Designing a minibinder for a Phytophthora RNase H-like domain protein

The target is a reverse transcriptase/retrotransposon-derived protein from Phytophthora that contains an RNase H-like domain. Its binding site consists mostly of strands, bordered by loops and a little helix.

Target sequence, possibly a single domain of the protein: MEYLGHDLTPEGIQPTDRTVTAVKEFPTPTDEAAVRRFVALAGYYRKFMPGFGTKLAPLTKMLRKSAEWEWGAAQEEAFLWAKTRLSMKPVLIYPDYNLPFKLTTDASKVGLGAVLSQDQGRGDQPVASVV

Starting minibinder, 63 residues: DPNRRTIEITPGIMQALIAEHSREFDAVARRVADNAGDPELAREAREERHRLLLEFLRERLGV

All structures and binding outcomes described here are computed, not measured.

Initially, binder N3, R5, I7 and I9 form backbone hydrogen bonds with target A107, T105, L103 and F101, pairing strand with strand. The binder's first helix meets target Y97 and F101, while its second runs from target Y3 across to L116 and V130. Each variant is made from, and compared with, the best design so far, called the reference. Edits always name binder residues.

1. R5N, E8Y and L57M are predicted to diminish binding greatly. In the reference, binder R5 pairs with target T105, E8 rests against target P100, and L57 grazes target L103 and L116. The variant cannot be placed reliably, so its contacts offer no explanation.

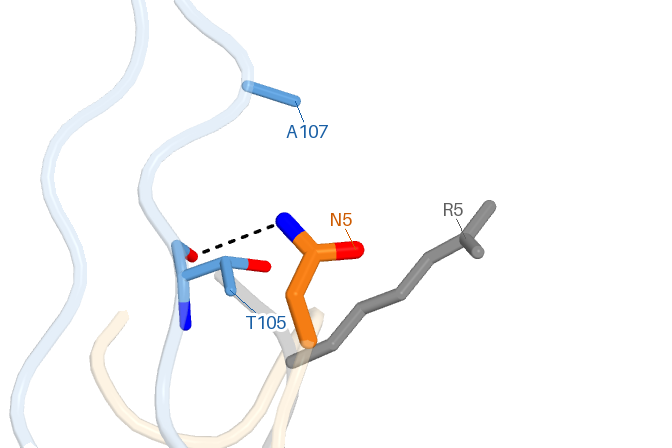
R5N beside target T105 and A107, with the old side chain gray, the new one orange and target residues blue. The close-ups each come from a single predicted structure, whose polar contacts are dashed; the text follows the consensus of the predictions, so the two can differ.

2. With I7L, E8M and I9V, predicted binding is weaker. These binder strand positions lie along target P100 to L103, and their new arrangement is uncertain. Leucine lacks the beta branching that suits strands, and valine offers target F101 less surface, so either might contribute.

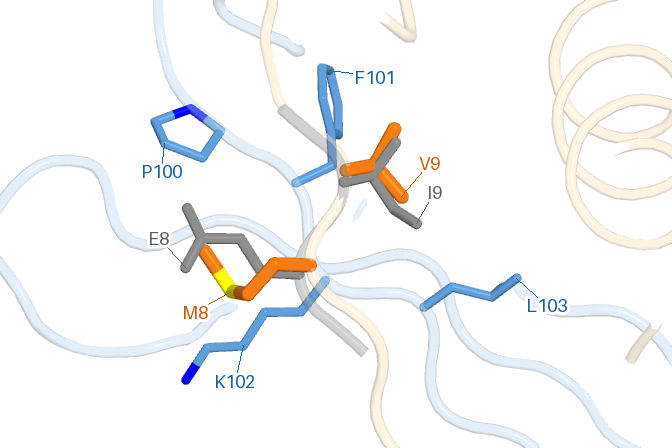
I9V and E8M with target P100, F101, K102 and L103.

3. The M14Q and P39S variant is predicted to bind far worse. Binder M14 normally nestles against target Y97 and F101, and P39 against target Y3. No dependable complex emerges, but polar replacements plausibly suit these aromatic neighbours poorly.

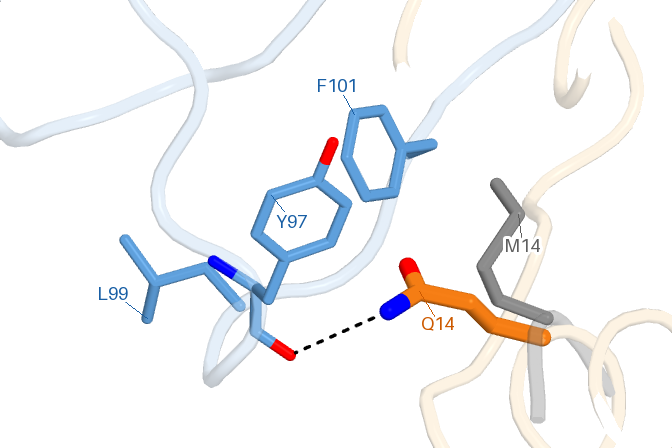
M14Q near target Y97, L99 and F101.

4. Combining I9V, M14F and E47D makes predicted binding much weaker. Binder I9 and M14 share target F101 in the reference, while binder E47 forms a salt bridge with target K47. The new contacts are unresolved, though a rigid ring may fit badly where flexible methionine sits.

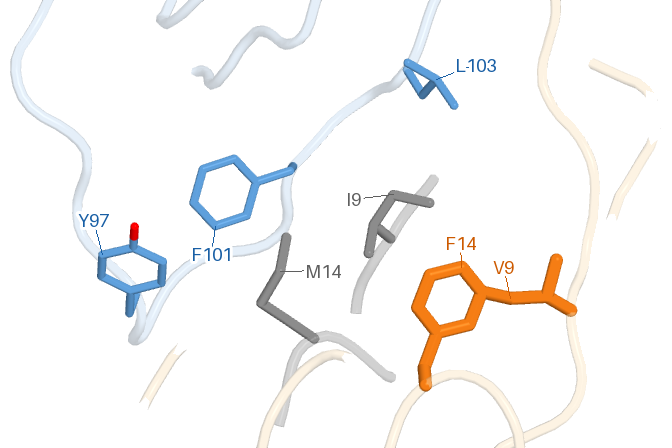
M14F and I9V, overlaid on the reference pose, with target Y97, F101 and L103.

5. M14R with E40Q is predicted to diminish binding sharply. The edits replace the binder's methionine against target Y97 and F101 and its glutamate against target L4, leaving the placement unclear. Glutamine, phenylalanine and arginine at binder position 14 all accompany losses, suggesting a need for a flexible, nonpolar side chain, although none is tested alone.

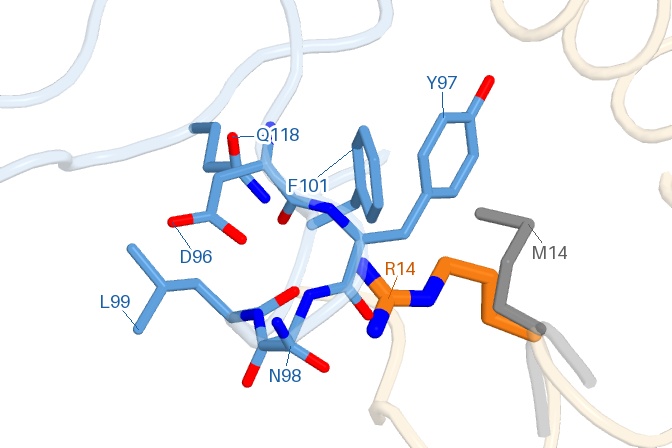
M14R, overlaid on the reference pose, near target Y97, L99 and F101.

6. R43A and E47I are predicted to boost binding. Binder R43 touches target I13 but sits near the like charge of target K47; alanine removes that charge and meets target L8. Binder I47 gives up the salt bridge yet lies against both target I13 and K47. Less repulsion and more nonpolar contact probably outweigh the lost ion pair. This variant becomes the reference.

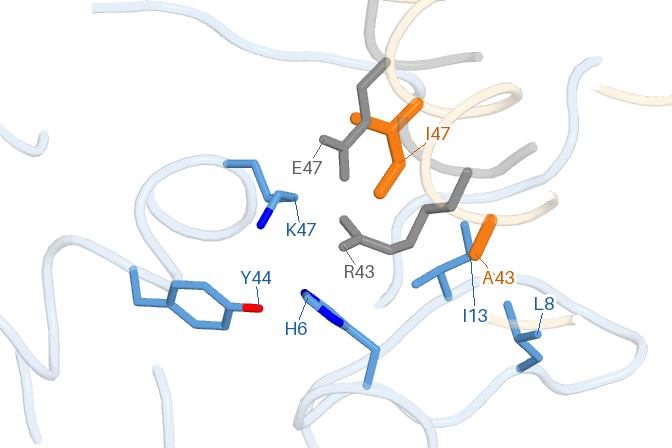
R43A and E47I among target L8, I13 and K47.

7. Predicted binding is far weaker with E44I and L54Q. Binder E44 only brushes target L4, whereas L54 sits within a largely nonpolar patch including target L103, A114, L116 and V130. The variant has no trustworthy placement, but burying a polar amide there would likely be costly.

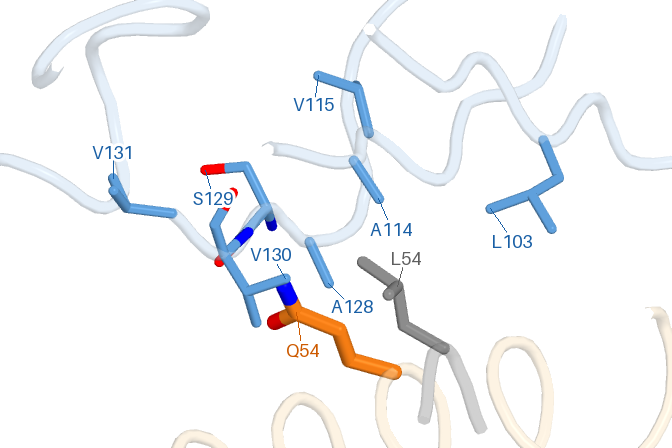
L54Q, overlaid on the reference pose, with target L103, A114 and V130.

8. E40K, L57E and R58A give a design predicted to bind much worse. The original side chains contact target L4, L116 and A114, respectively, and their replacements cannot be located with confidence. Charge reversal at binder position 40 and an acid beside target L116 are both possible causes.

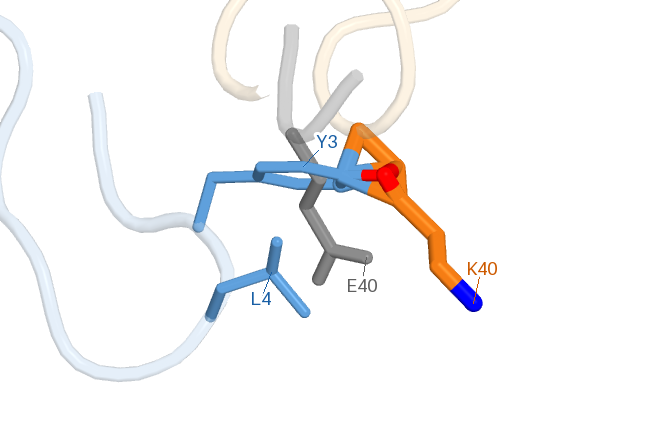
E40K next to target Y3 and L4.

9. R4S, I9M and L54F are predicted to diminish binding severely. Binder R4 leans on target T104, I9 on target F101 and L103, and L54 on the patch around target A114. With these all altered and no reliable new structure, the blame cannot be assigned.

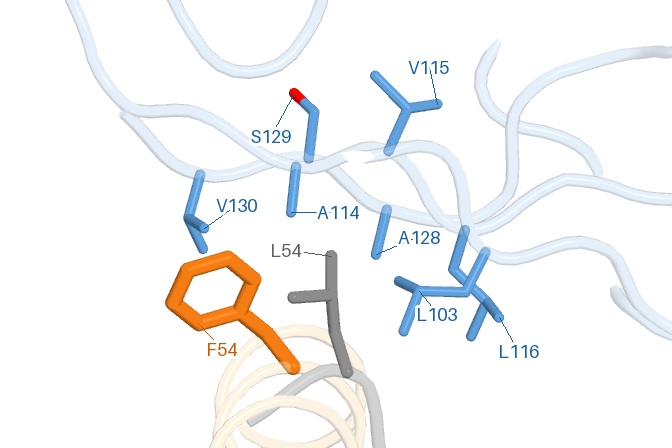
L54F, overlaid on the reference pose, with target A114, L116 and V130.

10. N3D, R51Q and R58I leave predicted binding about the same. Binder D3 keeps the backbone bond to target A107 and adds packing there. Binder Q51 exchanges contact with target V130 for a hydrogen bond to the backbone of target S129, while I58 loosens contact with target A114. Gains and losses may cancel, and the reference stays.

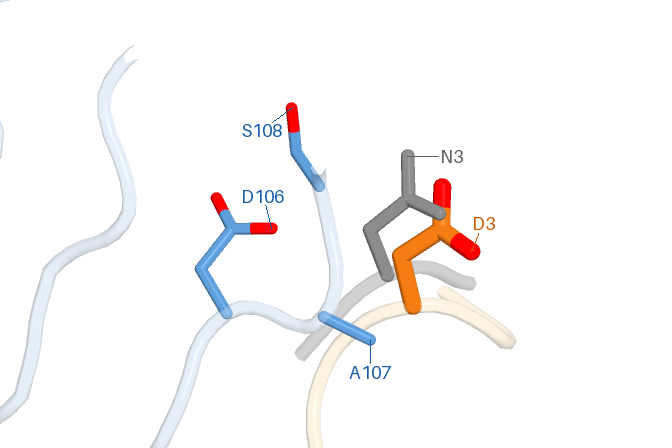
N3D beside target D106, A107 and S108.

11. With I7M and H50F, the design is predicted to bind far worse. Binder I7 pairs with target L103, and H50 rests against target P95 and V127. The new geometry is uncertain; either lost beta branching in the strand or a larger, nonpolar ring on the helix could be responsible.

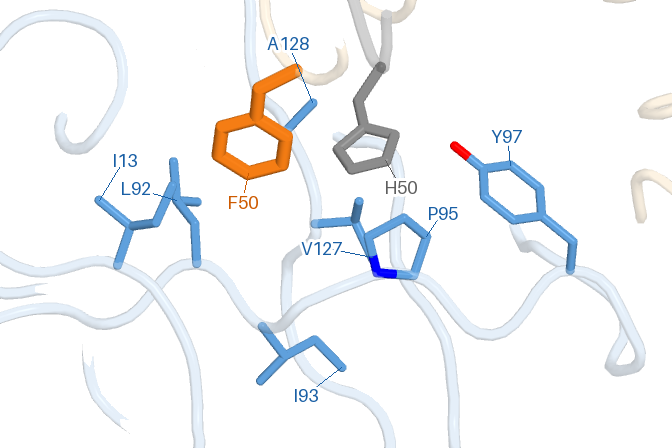
H50F among target P95, Y97, V127 and A128.

12. T6I and A42V make predicted binding stronger. Binder I6 stays against target K102 but loses threonine's hydrogen bond to target T104. Binder V42 reaches target L8, where alanine had no lasting contact, and binder E40 gains hydrogen bonds to target H6. These additions may more than repay the lost bond. Both edits are carried forward.

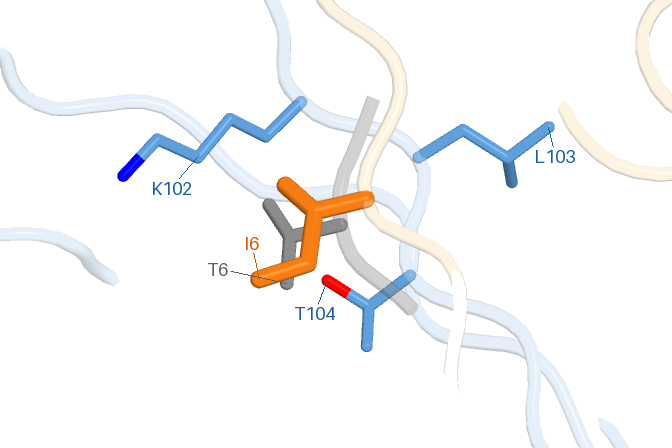
T6I alongside target K102, L103 and T104.

13. R51S plus L54F is predicted to diminish binding greatly. Serine loses arginine's faint contact with target A128 and V130, while phenylalanine keeps most of leucine's neighbours. Elsewhere, some contacts form, but binder I9 leaves target L103 and binder E40 loses its bond to the backbone of target H6. The bulkier ring may shift how the binder sits.

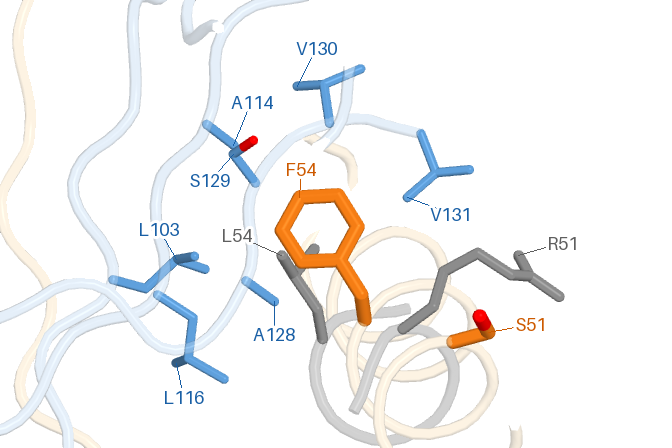
L54F and R51S with target A114, L116, A128 and V130.

14. For I18T and L54W, predicted binding is much weaker. Binder I18 ordinarily touches target Y97, and L54 fills the patch around target L116. No convincing complex results. Taken with glutamine and phenylalanine, tryptophan suggests that this patch prefers leucine's shape and nonpolar character, though other edits accompany every substitution.

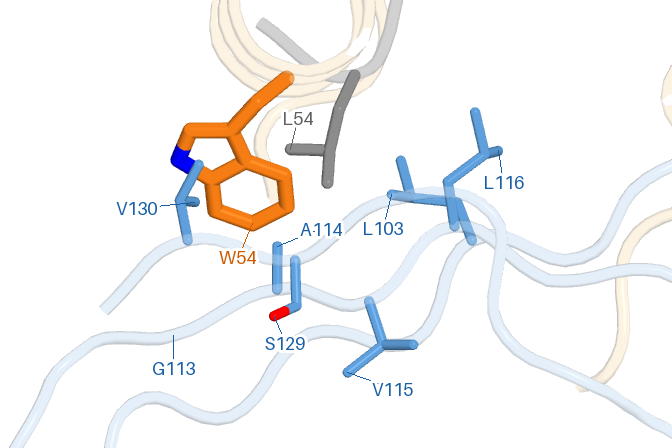
L54W, overlaid on the reference pose, near target L103, A114, L116 and V130.

15. The N3G, D38S and E40R variant is predicted to bind far worse. Binder G3 retains the backbone bond to target A107, and position 38 has no stable contact before or after. Binder R40, however, loses glutamate's contact with target G5 and hydrogen bonds to target H6, merely skimming L4. That loss is the likeliest cause.

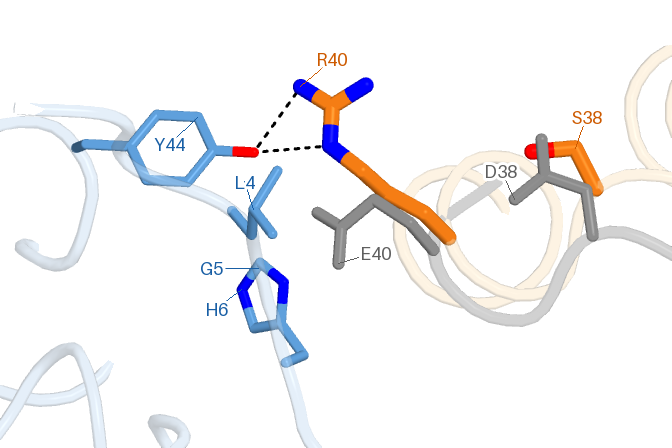
E40R and D38S with target L4, G5 and H6.

16. N3Y, E44Q and L57A are predicted to boost binding. Binder Y3 preserves the backbone bond and adds packing against target A107 and S108. Binder positions 44 and 57 remain marginal contacts, near target Y44 and L103, so tyrosine's broad ring may explain the gain, although it is not tested separately. All three edits join the reference.

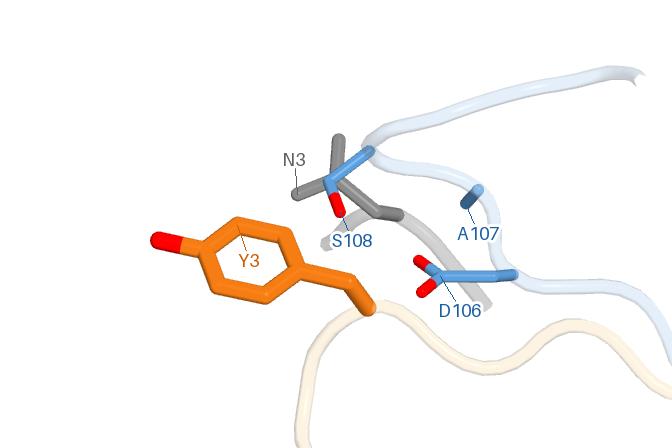
N3Y near target D106, A107 and S108.

17. Y3R and A43G yield weaker predicted binding. Binder R3 keeps the backbone bond but loses the packing against target A107 and S108. Binder G43 hardly reaches target L8, which alanine contacts, and glycine also tends to destabilize helices. Either edit could matter.

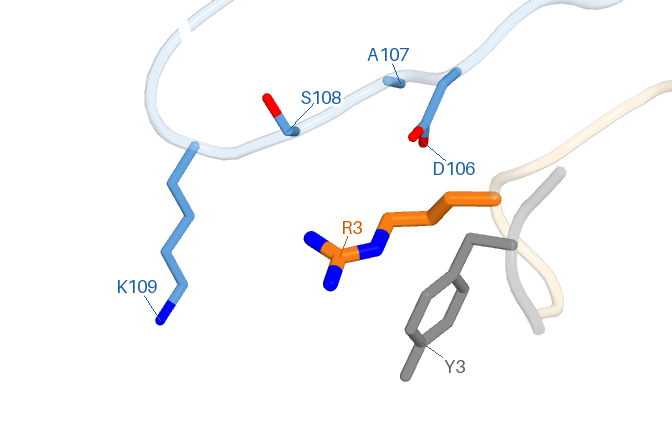
Y3R with target D106, A107, S108 and K109.

18. With I13T, R46I and R58M, the design is predicted to bind better. Binder position 13 has no persistent target contact either way. Binder I46 settles against target I13, which arginine only grazed, and M58 adds target L112 to existing contacts with L103 and A114. Uncharged side chains probably suit these nonpolar surfaces better. The edits are kept.

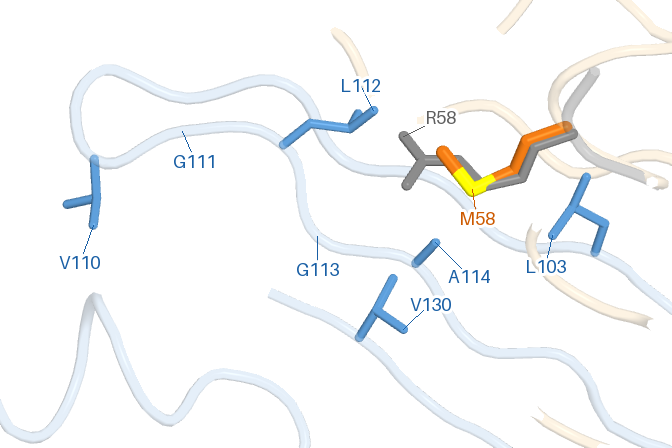
R58M among target L103, L112 and A114.

Variant 18 is the best design overall, with a confidently modelled interface and far stronger predicted binding than the start. It carries N3Y, T6I, I13T, A42V, R43A, E44Q, R46I, E47I, L57A and R58M.

Final sequence: DPYRRIIEITPGTMQALIAEHSREFDAVARRVADNAGDPELVAQAIIERHRLLLEFAMERLGV

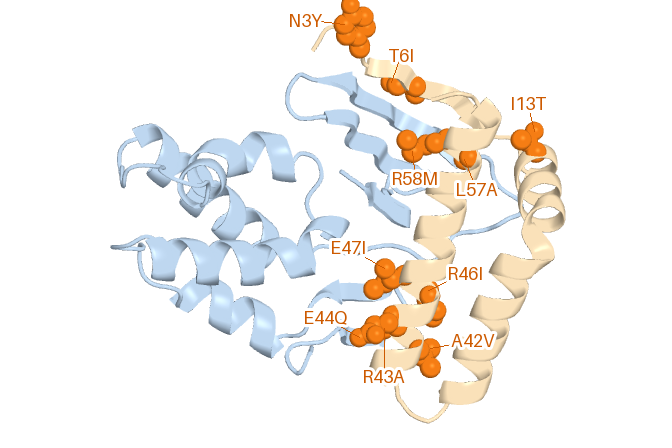
The whole final complex, with the target pale blue, the binder pale orange and side chains that differ from the start as orange spheres.

Because edits always come in groups, preferences at single positions are inferences. The predictions favor a binder strand paired along target F101 to A107, with tyrosine just before it at position 3 and isoleucines at 6, 7 and 9. On the first helix, they favor methionine at 14 against target Y97 and F101. On the second, they favor glutamate at 40 to hydrogen bond with target H6, aliphatic side chains at 42, 43, 46 and 47 around target L8 and I13, and histidine at 50 beside target P95. Leucine at 54 and methionine at 58 cover the patch around target A114. The predictions disfavor polar or aromatic replacements at binder positions 14 and 54, positive charge at 40, and arginine beside target I13 and K47.